# Side-chain requirements of a minibinder against *Variovorax* SecB

This site on the preprotein translocase subunit SecB from *Variovorax* poses two chemical problems at once. A β-sheet offers backbone hydrogen-bonding groups among mixed polar and nonpolar side chains, while a neighbouring helix is rich in charged and amide groups that are costly to strip of water. A 63-residue minibinder spanning the site has to suit both surfaces. All structures here are computed, and each outcome is a prediction from a modeled interface score rather than a measurement.

Target sequence: MNAQILHLDRIEFSTIKIETNSGEFTRDDTFPQLTFDFDNVTVLTRSDLLFPPDQAEDPRAFILIYGIKVESDSAKKKEIQIPYDIEIEALGYFRYVGGDEFKGAERFRAVRFSGYQILYGAIREMVSNLTARGRNGLWHLPARNFGAVAKSRSDQDEENRQELLKTLSAPNTPAAKTIENKSPKRNRAKQAE

Starting binder sequence: DWVDINKPLPIFRLKDGKIIMSEGDEEKEVTEEEFEQHLEKLEKDGHPDYAKRYREKYKDRLQ

Backbone model:
């Protein structure tokens, strides 16, 4: 997976929340950031991948939604102080511009793998920018690997796409515009809105 | 659902009438009993809507 088969058209931040917490925090001796061990905190995440239902035969436009949340009560031990509460959610608007070398689950995997890296990177930079002049000091989120999540989520995306295709095949109605608001298992397939 | 970034939720799918669970890099077949045990754990861990969606999805599909 590389950016040559996937174009990023836009990143939007639907949520940017930060609150500075009380406490004393140690800066790194060499670099201008806080010394902080993220093994001591539960980092919360959520994501969703959308594409227009009328593209179900050959999905090419995607919105990947990715959120990160860290709160004071996410500390794994009571003595651990969390310098900032954060909640940041980003939307990435991607176009798949590759050929048929990636189809079905593999295309979803390509989108999710690159998309998670891009959106998490954007969130990392947002946190760094917000905390660069923060009272408690500069706070960097750690690097992450998204390979396993991208794979398992992409297999589910393909199952959902196949279910959508069965719905669209009768009576040949563009489901994206007429898919009901009932919301069975369509949250990832209702991109047309 | 918000989930621990280091403890992703298990993902279930049907393959050839079998329930396949993906957890991290591993896939394995689970029995209906194991599936229910995993759903009960999800409920205890604060994901009742996630577990409910899978119960509804697969109750009608398990044969």
């Amino acid at each position: 997976m590389n950016a040559q088969i996937l174009h990023l058209d836009r990143i939007e931040f639907s949520t940017i929340k930060i609150e500075t917490n009380s406490g004393e925090f140690t800066r790194d001796d060499t670099f201008p950031q806080l010394t902080f061990d993220f093994d001591n905190v539960t980092v919360l995440t959520r994501s969703d991948l959308l594409f227009p239902p009328d593209q179900a035969e050959d999905p090419r436009a995607f919105i990947l939604i990715y959120g990160i949340k860290v709160e004071s009560d996410s500390a794994k031990k009571k003595e651990i102080q969390i310098p900032y509460d954060i909640e940041i959610e980003a939307l990435g608007y991607f176009r798949y511009v590759g050929g048929d070398e990636f189809k079905g689950a593999e295309r979803f995997r390509a989108v999710r793998f690159s998309g998670y890296q891009i959106l998490y990177g954007a969130i990392r930079e947002m946190v760094s920018n917000l905390t660069a002049r923060g009272r408690n000091g500069l706070w960097h989120l750690p690097a992450r690997n998204f390979g396993a999540v991208a794979k398992s989520r992409s297999d589910q995306d393909e199952e959902n796409r196949q279910e959508l295709l069965k719905t669209l095949s009768a009576p040949n109605t563009p489901a994206a515009k007429t898919i009901e608001n009932k919301s069975p298992k369509r949250n990832r397939a209702k991109q047309a809105e | 659902d918000w989930v621990d970034i280091n403890k992703p939720l298990p993902i279930f799918r049907l393959k050839d009438g079998k329930i396949i669970m993906s957890e991290g890099d591993e896939e394995k077949e689970v029995t209906e009993e194991e599936f229910e045990q995993h759903l009960e754990k999800l409920e205890k861990d604060g994901h009742p809507d996630y577990a409910k969606r899978y119960r509804e999805k697969y109750k009608d599909r398990l044969q």

In the starting model, the binder's N-terminal loop runs along the target sheet, with V3 and I5 forming backbone hydrogen bonds to target T45 and V43. Binder I11, E27, Y54, K57 and R61 meet the target helix. Each variant is made from, and compared with, the working design, meaning the best design so far.

## The N-terminal loop and first strand

With N6D, P8E and S22G, predicted affinity decreases. Beforehand, binder N6 hydrogen-bonds to target R144, P8 has no stable partner, and S22 in the second strand grazes target S152. The variant cannot be placed reliably on the target, so its contacts are unknown. Removing a loop proline and putting glycine in a strand may both loosen the binder.

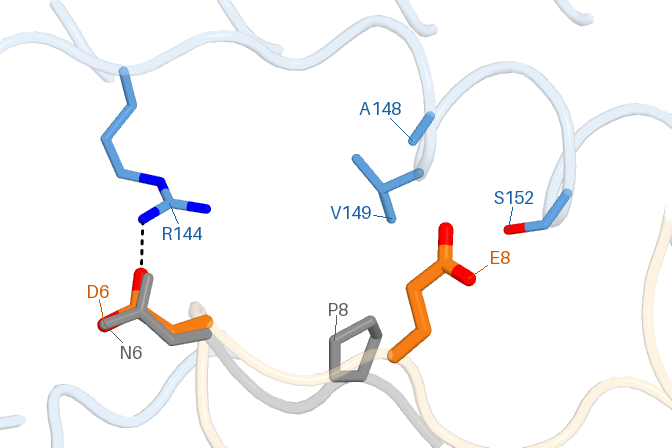
P8E and N6D are shown near target R144, A148 and S152, with old side chains gray, new ones orange and target residues blue. The close-ups each come from a single predicted structure, whose polar contacts are dashed; the text goes by what most predictions agree on, which may be fewer bonds.

The W2F, L14A and Y50L variant is expected to be a weaker binder. Binder W2 lies against target L44, T45, R46, G67, I68, K69 and E87, whereas L14 and Y50 only brush the target helix. No dependable pose emerges. Phenylalanine may cover the sheet less fully than tryptophan, although the other substitutions could disturb the binder's own packing.

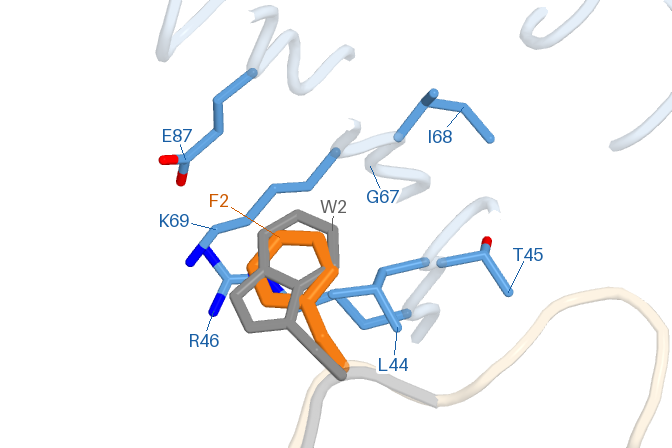
W2F is shown with target L44 to R46, G67 to K69 and E87.

D1N, D4Y and F12Y together come out far behind in the prediction. Binder D4 originally rests on target T42, while D1 and F12 make only marginal contact. The new binding geometry is uncertain, and the modest old contacts do not explain so large a loss.

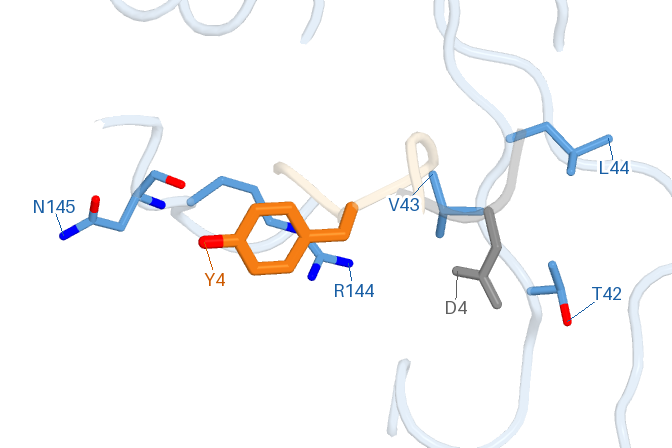
D4Y is overlaid on the earlier design's pose, near target T42, V43 and R144.

R13F, L14F and K44E give a predicted gain. In the binder's first strand, R13 only skims target D155 and E159, whereas F13 packs against target D155 and Q156. Binder F14 and the first-helix residue E44 have no persistent target contact, and K57 gains a salt bridge to target E163. A flat ring may cover the helix better than a flexible arginine, though its contribution is not isolated. All three substitutions enter the working design.

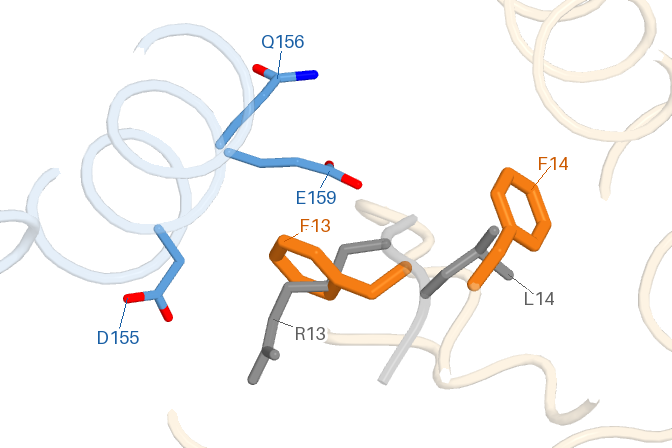
R13F and L14F are shown beside target D155, Q156 and E159.

Predicted affinity decreases sharply with D4L, I5W and G24F. Besides its backbone bond, binder I5 fits against target V43, T45 and R144, and the loop residue G24 lies just within reach of target A148. The model finds no convincing placement for the variant. Bulky rings at either position could push the binder out of register with the target strand.

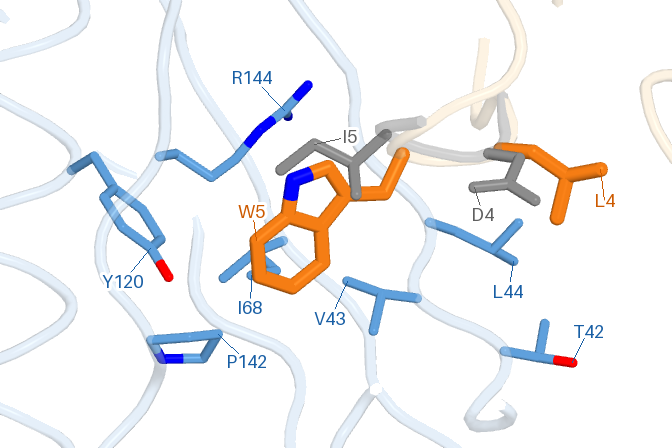
I5W and D4L are shown among target T42, V43, Y120 and R144.

The combination of D4E, L9I and I11V is markedly inferior by the score. Binder I11 normally sits on target S152, R153 and Q156, while L9 has no lasting contact. Shortening position 11 may thin that packing, and lengthening position 4 may spoil the fit at target T42, but there is no trustworthy pose to check either idea.

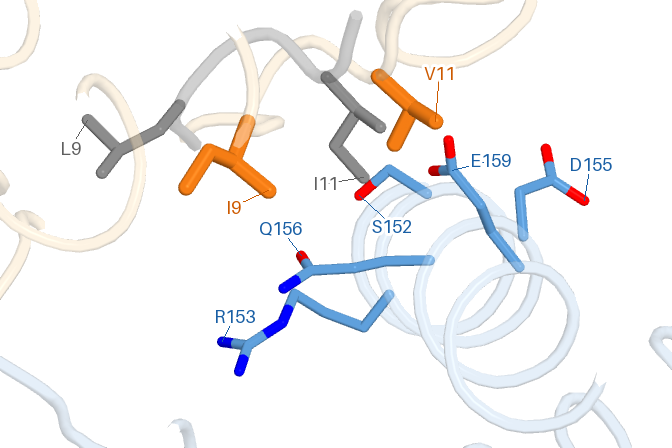
I11V and L9I are shown with target S152, R153 and Q156.

## The second helix and outer surface

A large predicted loss follows D1H, R53Y and K57D. In the working design's second helix, R53 lies along target N187 to K190, and K57 forms salt bridges with target E159 and E163. Although the variant's position is unresolved, an aspartate facing those carboxylates would plausibly turn attraction into repulsion.

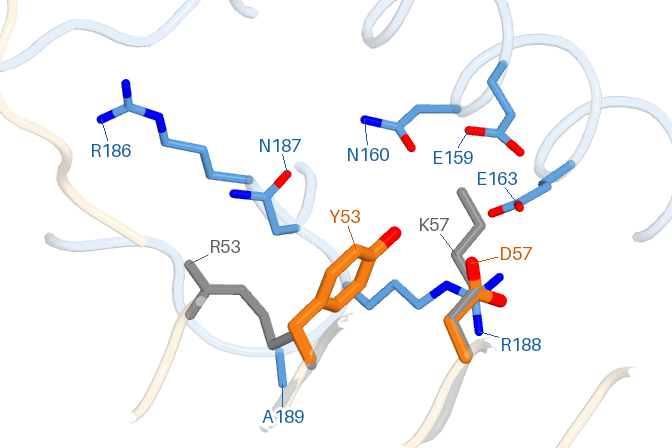
R53Y and K57D are overlaid on the earlier design's pose, near target E159, E163 and R186 to A189.

K7N, E23L and H47R come out ahead in the prediction and are carried forward. None of these loop and strand positions holds a target contact before or after, and binder I11 loses its packing against target R153. The contacts do not account for the gain, which may arise within the binder's fold.

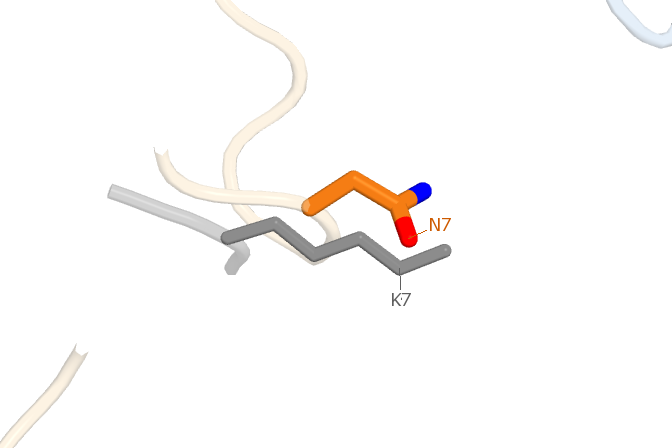
K7N is shown with no target residue near enough to draw.

With K28R, D49A and Y50R, predicted affinity is essentially unchanged. Binder position 28 in the third strand and positions 49 and 50 in the second helix engage the target in neither model, consistent with a neutral result. The working design stays as it is.

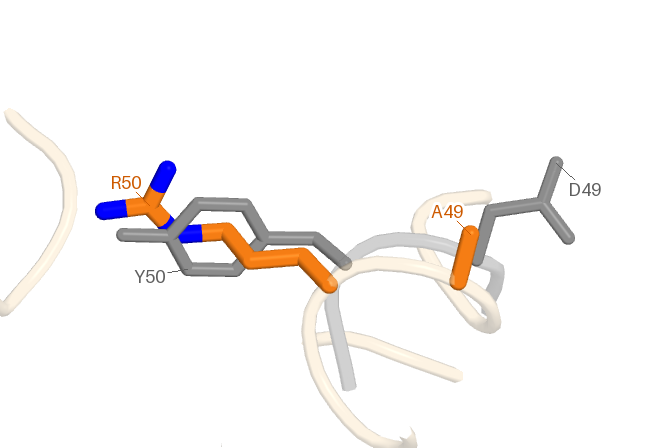
Y50R and D49A are shown with no target residue in drawing range.

The V3I, D4E and Y54F variant is expected to be a much weaker binder. Binder Y54 hydrogen-bonds to target Q156, and phenylalanine lacks the hydroxyl for such a bond. The loop substitutions also enlarge the residues beside target T45 and T42. With no reliable complex to inspect, either region could be responsible.

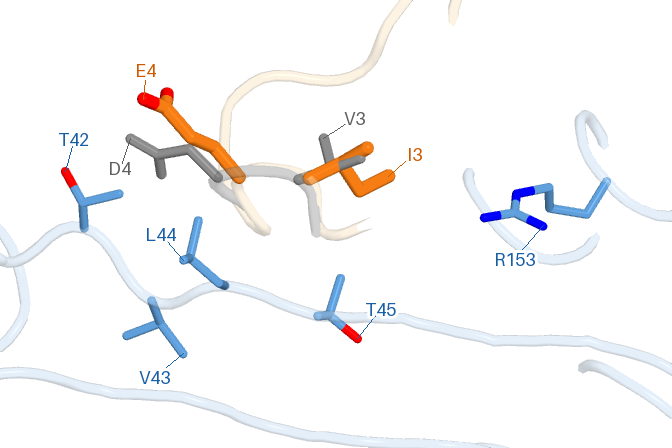
V3I and D4E are shown along target T42 to T45.

## Packing on the target helix and sheet

F13R, F14L and R47H, each restoring a starting residue, produce a large predicted loss. Binder R13 keeps contact with target D155 and forms a salt bridge to it, but loses the packing that F13 makes against target Q156. The backbone of binder L14 and binder Y58 gain hydrogen bonds to target E159, and binder I11 regains target R153, while H47 has no stable partner. Added polar contacts thus do not ensure a better prediction, perhaps because exposed ones barely repay the cost of displacing water. The result agrees with the earlier gain involving both phenylalanines, without separating their roles.

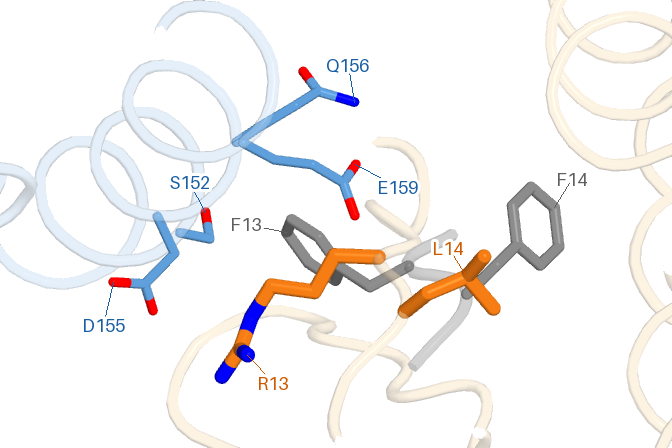
F13R and F14L are shown beside target S152, D155, Q156 and E159.

D1L, D4W and F13H leave the design far inferior by the score. Two loop aspartates near the target strand become hydrophobic, and the ring lying on target D155 and Q156 becomes smaller and more polar. Both ends of the interface could suffer, though the new contacts cannot be established.

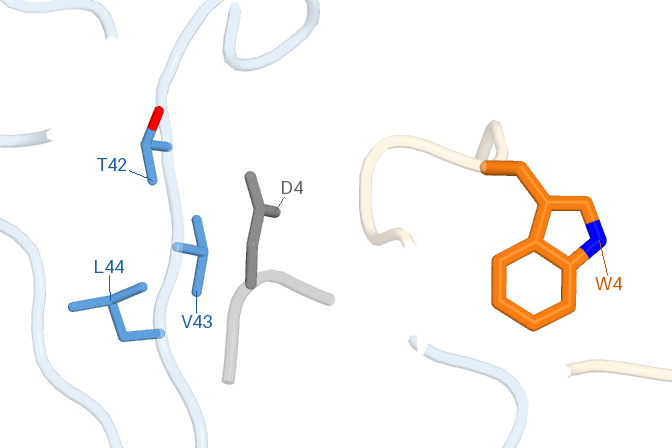
D4W is overlaid on the earlier design's pose, next to target T42, V43 and L44.

For W2T, F13R and R61Y, predicted affinity decreases steeply. Threonine is too small to span the sheet patch under binder W2, arginine replaces the ring on target Q156, and tyrosine cannot reproduce the salt bridges from binder R61 to target E159 and E163. Any of these might explain why no credible binding mode appears.

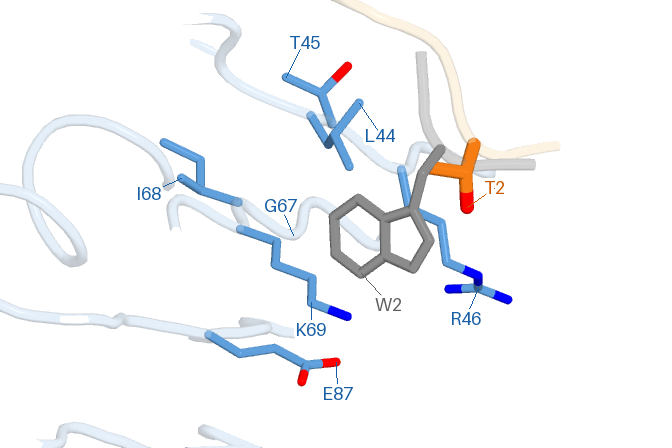
W2T is shown with target L44, R46, I68, K69 and E87.

The variant carrying W2L, V3D and Y54L falls far behind in the prediction. Leucine offers neither the broad face that binder W2 presents to the sheet nor a hydroxyl for target Q156. Aspartate also favors extended backbone less than valine does, which may weaken pairing with target T45. These remain inferences, since the pose is uncertain.

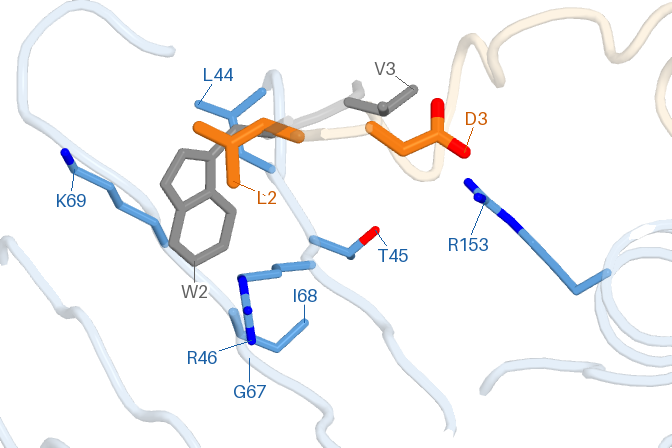
W2L and V3D are shown near target L44 to R46 and G67 to K69.

D1Y, V3I and D4E are expected to give a far weaker binder. All three lie in the loop that follows target T42 to R46, and the variant has no well-defined placement. Because binder W2 and I5 are retained, the result suggests that the residues around them also matter.

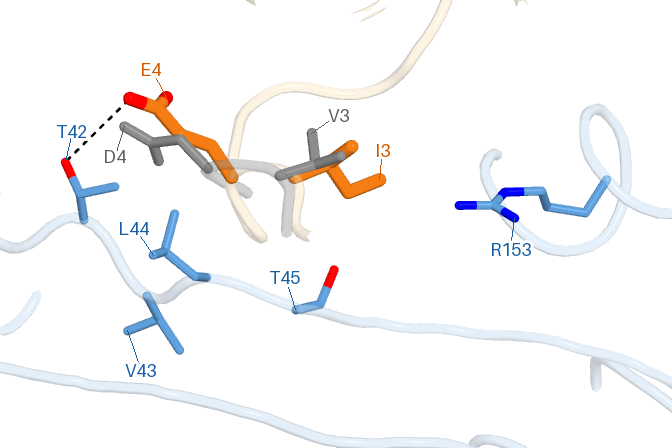
V3I and D4E are shown with target T42 to T45 and R153.

## The charged flank and adjoining strands

D4A, E27R and K57R bring a substantial predicted loss. In the working design, binder E27 sits near the like-charged target D155, and binder K57 pairs with target E159. Arginine seems electrostatically reasonable at both sites, yet no secure pose results. Its shape, the nearby target K151, or reduced contact between binder position 4 and target T42 could be at fault.

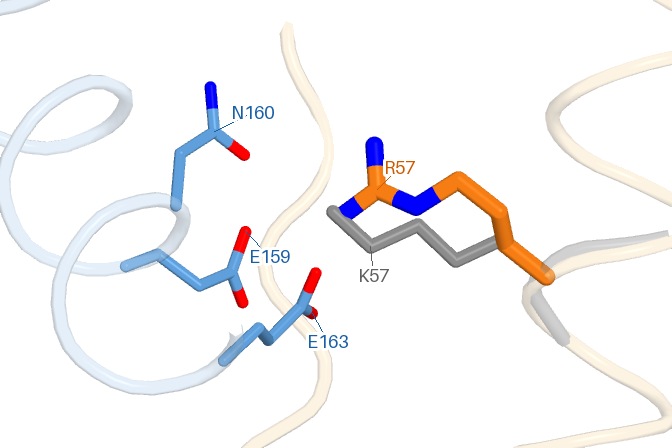
K57R is overlaid on the earlier design's pose, beside target E159, N160 and E163.

Predicted affinity increases with I19L, K28R and Y50R, and all three are kept. Binder positions 19 and 28 remain without steady partners, and R50 now just reaches target E193. Elsewhere, binder I11 recovers its packing against target R153, and the backbones of F12 and F14 gain hydrogen bonds to target Q156 and E159. K28R and Y50R are neutral when combined with D49A, so the difference lies in adding I19L, retaining D49, or both. A subtle reseating of the first strand is one possible cause.

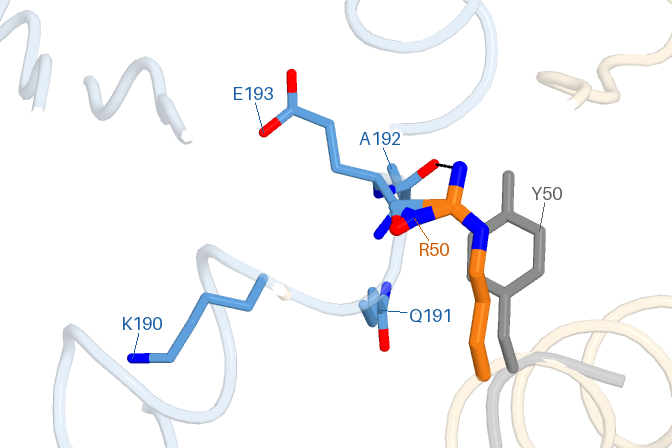
Y50R is shown near target K190 to E193.

## The whole interface

The best design overall carries K7N, R13F, L14F, I19L, E23L, K28R, K44E, H47R and Y50R. It comes out far ahead of the start in the prediction, and its interface is modeled with confidence.

Final binder sequence: DWVDINNPLPIFFFKDGKLIMSLGDEEREVTEEEFEQHLEKLEEDGRPDRAKRYREKYKDRLQ

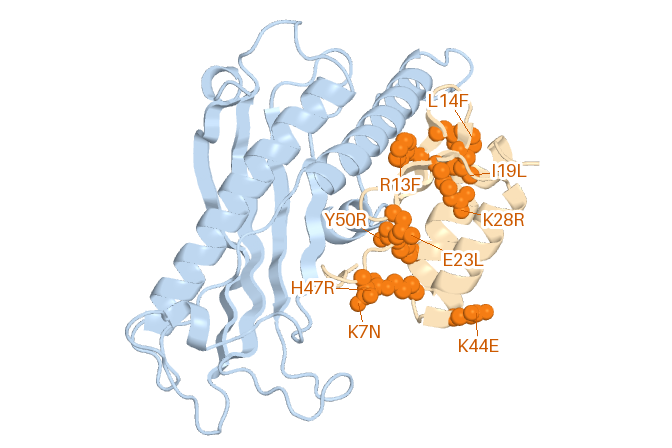
The final complex is shown with the target pale blue, the binder pale orange and side chains that differ from the start as orange spheres.

On the target sheet, the predictions favor an extended binder loop with a broad aromatic at W2, β-branched V3 and I5 pairing with the target backbone, and a short acid at D4, which forms a salt bridge with target K76 in the final model. On the target helix, they favor nonpolar packing from binder I11 and F13, with F14 alongside, and tyrosines at binder positions 54 and 58 to hydrogen-bond with target Q156 and E159. Basic binder residues K15, K57 and R61 complement target D155, E159 and E163, while binder E27 pairs with target K151.

The predictions disfavor shrinking binder W2, replacing D4, making position 13 polar, removing the Y54 hydroxyl or placing an acid at position 57. Because substitutions are always tested in groups, each of these preferences is an inference. The most consistent pattern is that every variant altering the binder's first six residues loses predicted affinity, whereas the predicted gains leave that segment intact.